The target is a putative TetR-family transcriptional regulator from Bifidobacterium. Its binding site spans several beta strands, a neighbouring helix and the loops that join them, offering a mixture of nonpolar and charged side chains.

Target sequence: MNDSKIEAALDAAESDMQQAMKSSDVVALDRMISDDLVFTGVDGAAISKEDDLEAHRSGATHFERLDEVSRIVHASNGRNFTEVVADVATSEQGATRVARLKWHRDWEFIDGRWQVVKGSVALA

The binder is a nanobody, which starts as: QLQLVESGGGLVQAGGSLRLSCTASGSTFRMGWFRQGPGKEREFVAVIGRYYGTTYYVDSVKGRFTISRDNAKNTLYLQMNSLKSEDTAVYYCAAFPGSLVFASYWGKGTRVTVSS

Predicted structure:
Amino acid sequence: MNDSKIEAALDAAESDMQQAMKSSDVVALDRMISDDLVFTGVDGAAISKEDDLEAHRSGATHFERLDEVSRIVHASNGRNFTEVVADVATSEQGATRVARLKWHRDWEFIDGRWQVVKGSVALA
Amino acid sequence: QLQLVESGGGLVQAGGSLRLSCTASGSTFRMGWFRQGPGKEREFVAVIGRYYGTTYYVDSVKGRFTISRDNAKNTLYLQMNSLKSEDTAVYYCAAFPGSLVFASYWGKGTRVTVSS
């Protein structure tokens, strides 16, 4: 698959990821996230795929607002990533937070679909 | 507001062991340990999830430190073995109420000093 086709696929996958996050669509998230994913938060603390899915399923984490400000899609030299800046309003166990966040997601094509294999977030 | 109280810090010789505890005033999602050494920024040490108990460690403590939790007691533990002088720090308990991004609650810290 050439780089322009990969960029289009990553662009679509990033949009699907954000929609699944906003709707807490655990089935979609499960398909788009590698089982070995480590997600790194602003504080450097990690969370596994399994705990992240359970937070969505239980309602412990919910995005009330996730509005993209900018997007970078990169597909070259075997490195495939997206970077997104977004304005969010989240509720986590009854606490509401408003912030501008920057996500970085490394993507790989695994088992016939694009999956996030590493992720991090920082204040933007 | 969730409150976190650490205990178990102290002076220990290099190669020794120490067990830290942190009691939370209520249940939480993820809990973890951070530390701040002299003249350094606060750094991540270890974290454990509530539901599956999945753990992550900073590379410098892997194989030496073990994080665990007792959800019935709302208590987090850090077993520290084979301590080194570079482990000298104030250790902070942290709680993350959801899967995102920010430690929302912090303890006041407990000091660990490792002497040679």

All structures and binding outcomes here are computer predictions, not measurements. Numbering runs sequentially along each chain, without an antibody scheme. Each candidate makes one swap in the parent sequence, meaning the best design so far, and is compared with it.

We begin with Gly98Asn in the binder's third binding loop, CDR3, where glycine only grazes target Ala60, Thr61 and Glu92. The swap is predicted to be tolerated, and the parent sequence stays. Asparagine makes only glancing contact with target Ala60, Thr61 and Thr90, so its amide apparently finds no useful partner.

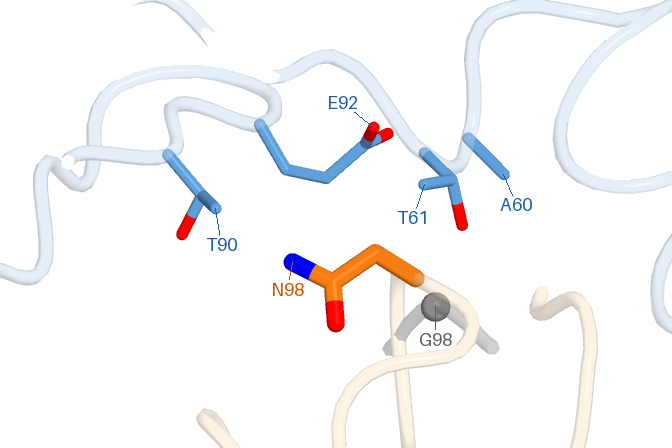
Gly98Asn is shown with the old residue in gray, the new in orange, and target Ala60, Thr61, Thr90 and Glu92 in blue. Here and below, any dashes link polar atoms that lie close in one sampled model; the description keeps to bonds found in a majority of the models.

Arg30Val changes a CDR1 arginine that rests on target Ile47 and hydrogen-bonds to the backbone of target Ala46. The predicted effect is neutral, and the swap is not kept. Valine retains the Ile47 contact without the bond. Binder Ser27 gains a backbone hydrogen bond to target Gln93 while CDR3 loses some packing, so gains and losses may cancel.

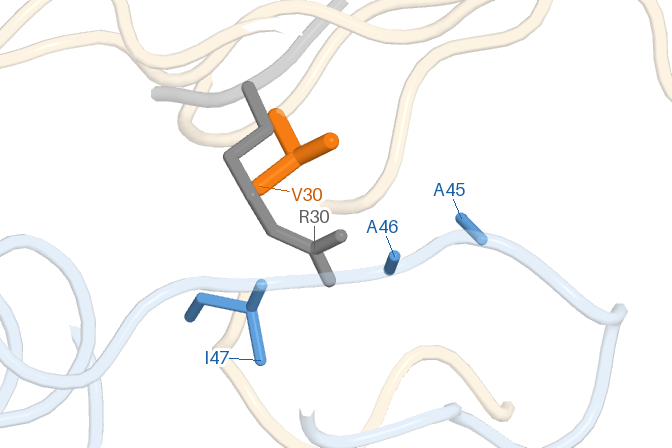
Arg30Val appears beside target Ala45, Ala46 and Ile47.

At the edge of CDR2, Val47Leu lengthens a binder side chain that lies against target Ala46. This is predicted to be severely damaging. No reliable bound arrangement emerges, so there are no new contacts to interpret. One possibility is that the space beside the target strand cannot accommodate leucine.

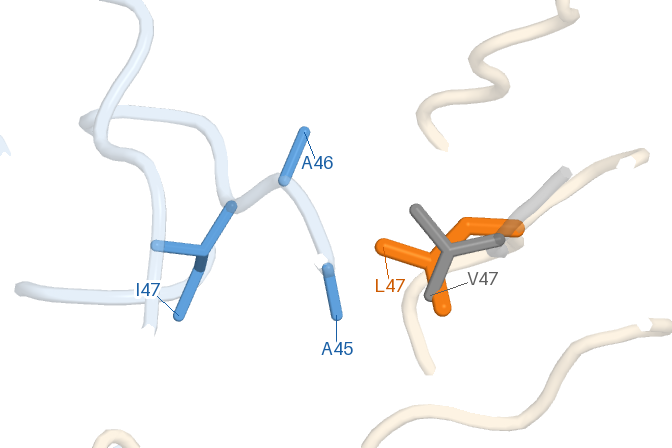
Val47Leu is drawn with target Ala45, Ala46 and Ile47.

Arg30Leu returns to the binder arginine that contacts target Ile47 and bonds to the Ala46 backbone. The predicted effect is strongly positive, and this candidate becomes the parent sequence. Leucine keeps the Ile47 contact. Binder Val47, Leu100 and Val101 gain packing against target Ala45, Trp103 and Ala46, respectively, although binder Phe102 leaves target Leu101. Since valine also removed the charge, without benefit, leucine's longer nonpolar shape probably matters.

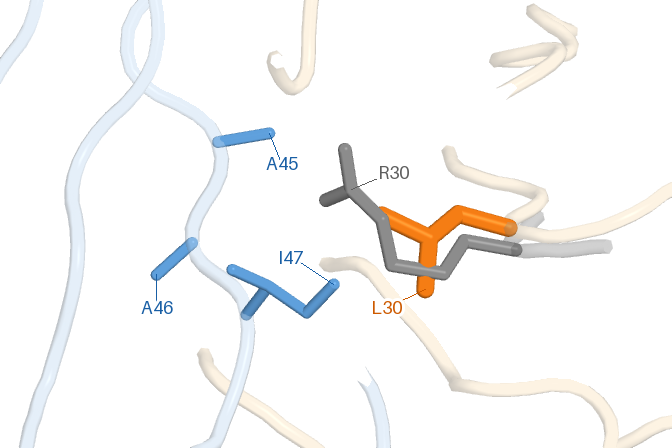
Target Ala45, Ala46 and Ile47 accompany this view of Arg30Leu.

In CDR3, Phe96Asn replaces a ring lying against target Ala45 with a small amide. The candidate's predicted effect is strongly negative. Asparagine merely brushes target Glu92. Despite some new packing nearby, binder Ser99 loses its hold on target Asp52, and binder Leu100 leaves target Phe63. The ring may therefore help support the whole loop.

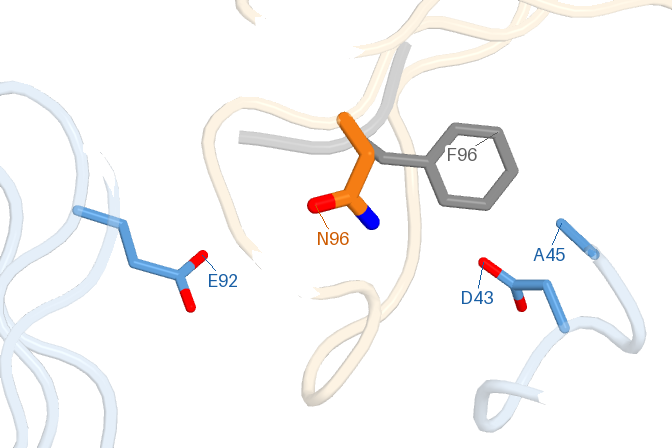
Phe96Asn is shown near target Asp43, Ala45 and Glu92.

The next candidate, Gly49Glu, alters a CDR2 glycine just within reach of target Asp51. It is predicted to be highly damaging, and the complex cannot be modelled with confidence. Plausibly, glutamate crowds the site or is repelled by the aspartate's negative charge.

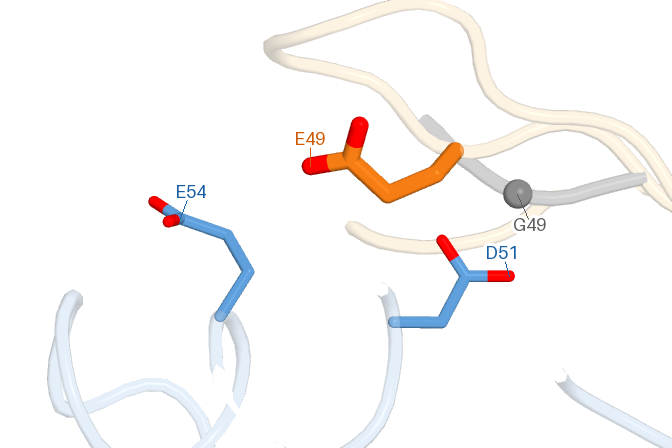
Gly49Glu appears with target Asp51 and Glu54.

Pro97Leu exchanges a CDR3 proline that sits against target Glu92 and Gln93. The swap is predicted to be tolerated, leaving the parent sequence unchanged. Leucine keeps both contacts, and its backbone hydrogen-bonds to Gln93. Proline's rigid ring thus seems dispensable when the packing survives.

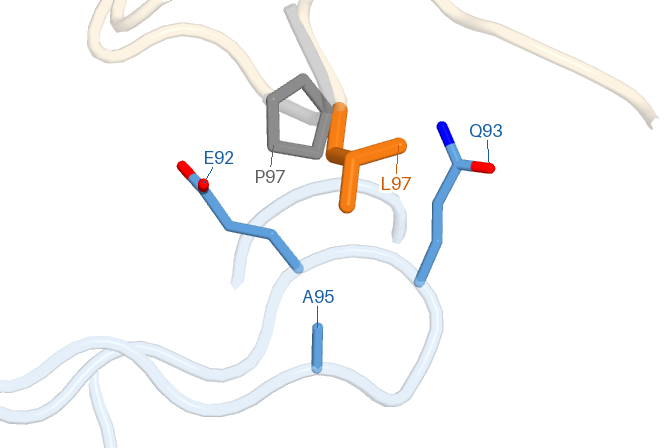
Pro97Leu is drawn beside target Glu92, Gln93 and Ala95.

Thr54Ser removes a methyl group from a CDR2 threonine that leans on target Ser48. Here the predicted effect is negative. Serine trades that packing for hydrogen bonds to target Ser48 and Asp51, and the backbone of binder Tyr52 also bonds to Asp51. Polar groups must give up water to pair with each other, so these bonds may not repay the lost packing.

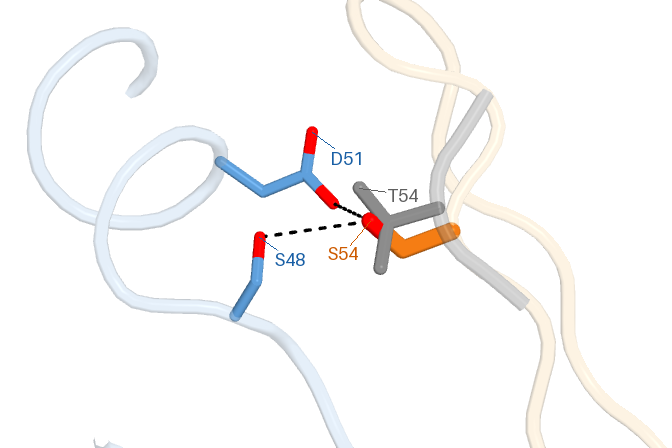
This close-up shows Thr54Ser with target Ser48 and Asp51.

Pro97Tyr puts an aromatic side chain where the binder's proline meets target Glu92 and Gln93. This swap is predicted to be damaging. Tyrosine contacts and hydrogen-bonds to Gln93 but no longer rests on Glu92. The loop gains other contacts, yet binder Ser99 and Leu100 lose target Asp52 and Phe63, respectively. The same losses accompany Phe96Asn, which suggests that these pairings matter.

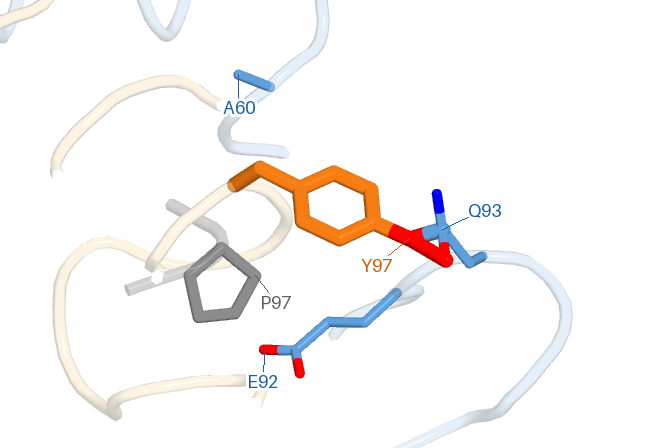
Pro97Tyr appears alongside target Ala60, Glu92 and Gln93.

Near the end of CDR3, Ser104Gln replaces a serine that hydrogen-bonds to target Arg97. The predicted effect is neutral, so serine stays. Glutamine only skims target Glu92, Ala95 and Arg97, and binder Leu100 loses contact with target Trp103. The serine's bond appears not to be essential.

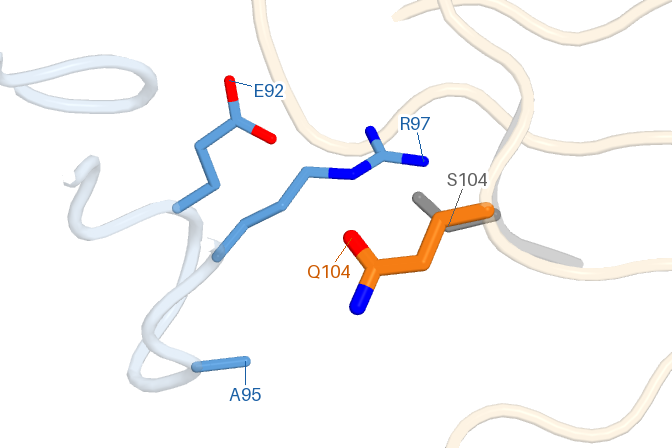
Ser104Gln is shown with target Glu92, Ala95 and Arg97.

Ser99Thr adds a methyl group to a CDR3 serine that nestles against target Asp52, hydrogen-bonds to it, and bonds through its backbone to target Thr61. The change is predicted to be damaging. Threonine still touches Asp52 but makes neither bond. Its branch probably disturbs the geometry that both bonds require.

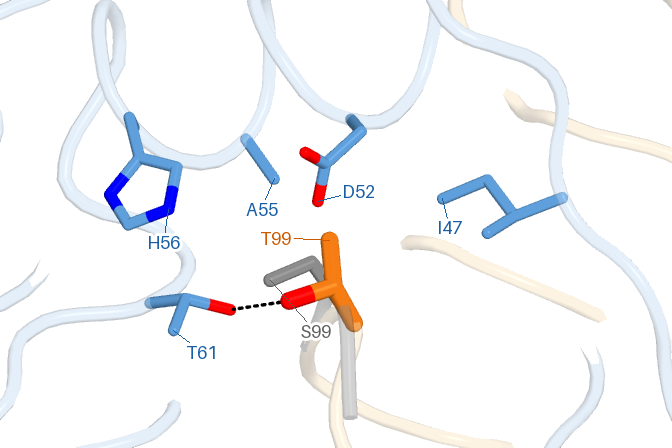
Ser99Thr is drawn among target Ile47, Asp52, Ala55, His56 and Thr61.

Gly98Asn is now made in the parent sequence carrying Leu30, where the glycine again lies at the fringe of target Ala60, Thr61 and Glu92. It is predicted to be advantageous and is carried forward. Asparagine settles against Thr61 and hydrogen-bonds to Glu92, while binder Tyr51 gains a bond to target Ser58. Only Arg30Leu separates this candidate from the first, so that swap may seat the loop where the amide can reach its partners. A swap's value can depend on the sequence around it.

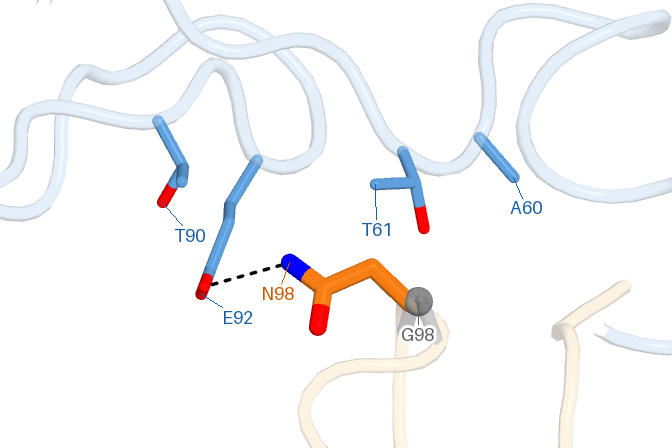
Gly98Asn is viewed with target Ala60, Thr61, Thr90 and Glu92.

Gly49Ser gives a small polar side chain to the CDR2 position that grazes target Asp51. With a positive predicted effect, this candidate becomes the parent sequence. Serine hydrogen-bonds to Asp51. The backbone of binder Phe102 also gains a bond to target Arg97, while binder Tyr56 loses one to the backbone of target Ser48. Unlike glutamate, serine is compact and can donate a hydrogen bond to a carboxylate, which likely explains the contrast.

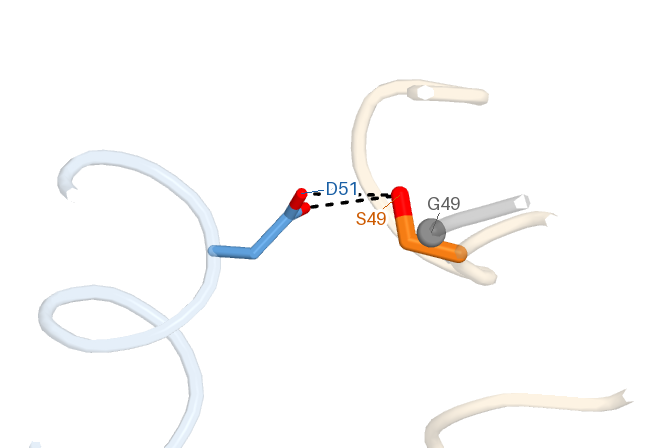
Gly49Ser appears next to target Asp51.

Val101Gly removes a CDR3 side chain that contacts target Phe39, Gly41, Ala45 and Ile47, at a position paired backbone to backbone with target Val42. The swap is predicted to be tolerated but is not adopted. Glycine bonds to the backbone of target Asp43, and binder Leu100 takes over the pairing with Val42. These main-chain bonds may compensate for the missing side chain.

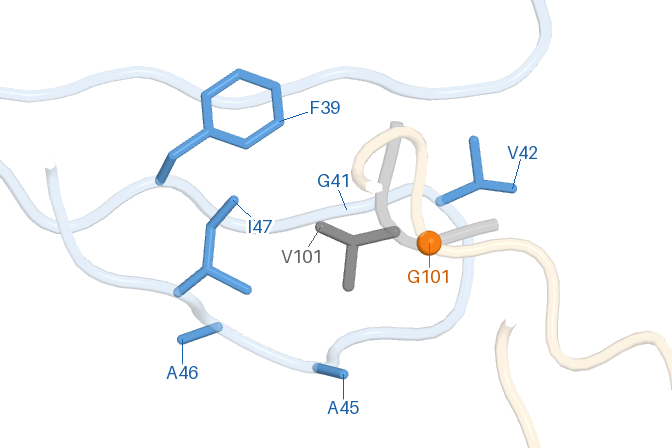
Val101Gly is shown among target Phe39, Gly41, Val42, Ala45, Ala46 and Ile47.

In CDR2, Tyr52Lys replaces a ring spread across Glu50, Asp51 and Glu54 of the target helix. The predicted effect is negative. Lysine retains only the Glu50 contact, and CDR3 loses hydrogen bonds from Phe102 to target Arg97 and from Ser104 to target Glu92. Even on this acidic patch, a broad ring seems more useful than a flexible positive charge.

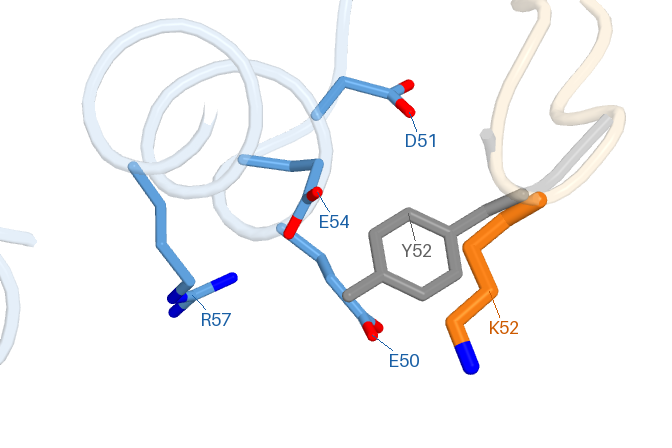
Tyr52Lys is drawn with target Glu50, Asp51, Glu54 and Arg57.

Ser99Trp places a large ring system where the binder's serine hydrogen-bonds to target Asp52 and Thr61. This candidate is predicted to be severely damaging. Tryptophan reaches target Met21, Phe39, Asp52, Ala55, Thr61 and Phe63 and keeps the backbone bond to Thr61, but the side-chain bonds vanish. Together with threonine, it suggests that a small, well-placed hydroxyl matters more here than extensive contact.

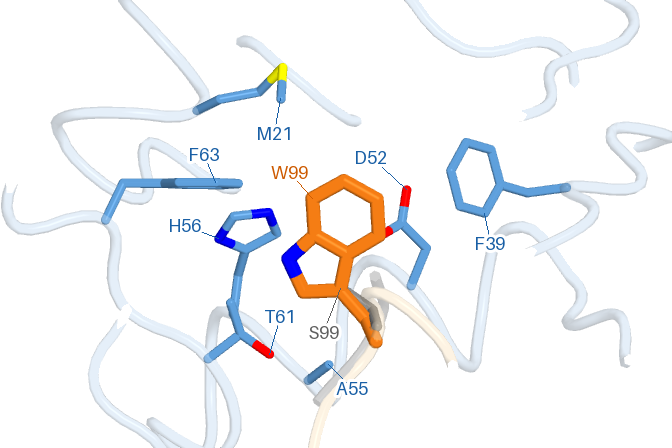
Ser99Trp appears among target Met21, Phe39, Asp52, Ala55, His56, Thr61 and Phe63.

Just beyond CDR2, Tyr56Ile changes a tyrosine lying across target Val38, Ala46 and Ile47. Its predicted effect is strongly negative. Isoleucine keeps Ala46 and Ile47 but misses Val38, and despite gains elsewhere, binder Val47 and Phe96 both lose target Ala45. The long, flat ring probably helps seat the binder on these strands.

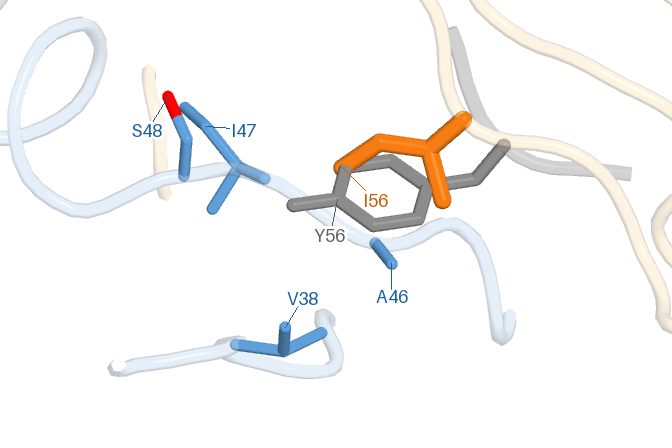
Tyr56Ile is shown beside target Val38, Ala46, Ile47 and Ser48.

The best design overall combines Arg30Leu, Gly49Ser and Gly98Asn, and their joint predicted effect relative to the start is strongly positive.

Final sequence: QLQLVESGGGLVQAGGSLRLSCTASGSTFLMGWFRQGPGKEREFVAVISRYYGTTYYVDSVKGRFTISRDNAKNTLYLQMNSLKSEDTAVYYCAAFPNSLVFASYWGKGTRVTVSS

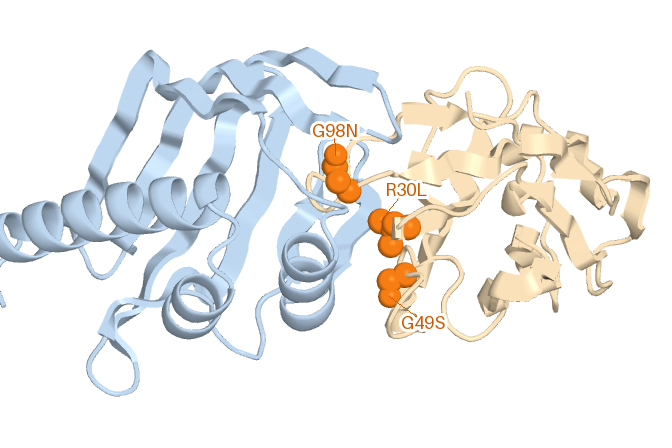
The final complex shows the target in pale blue and the binder in pale orange, with side chains that differ from the start as orange spheres.

Against this target, the predictions favor closely fitting nonpolar and aromatic side chains along its Ala45 to Ile47 strand: leucine at binder position 30, valine at 47, tyrosine at 56 and phenylalanine at 96. Binder Leu100 and Phe102 extend the modelled packing toward target Phe63, Leu101, Trp103 and Leu123, although neither was varied.

Around the target's acidic residues, the predictions favor compact, neutral hydrogen-bond donors: binder Ser49 for target Asp51, binder Ser99 for target Asp52 and, with Leu30 present, binder Asn98 for target Glu92. They also prefer tyrosine to lysine at binder position 52, and threonine to serine at 54. There is some freedom at binder positions 97, 101 and 104, which accept leucine, glycine and glutamine, respectively.

The binder changes they argue against are leucine at 47, glutamate at 49, tyrosine at 97, added bulk at 99, and loss of the rings at 52, 56 and 96. Overall, they favor side chains that fit their place while preserving the key contacts of their neighbours.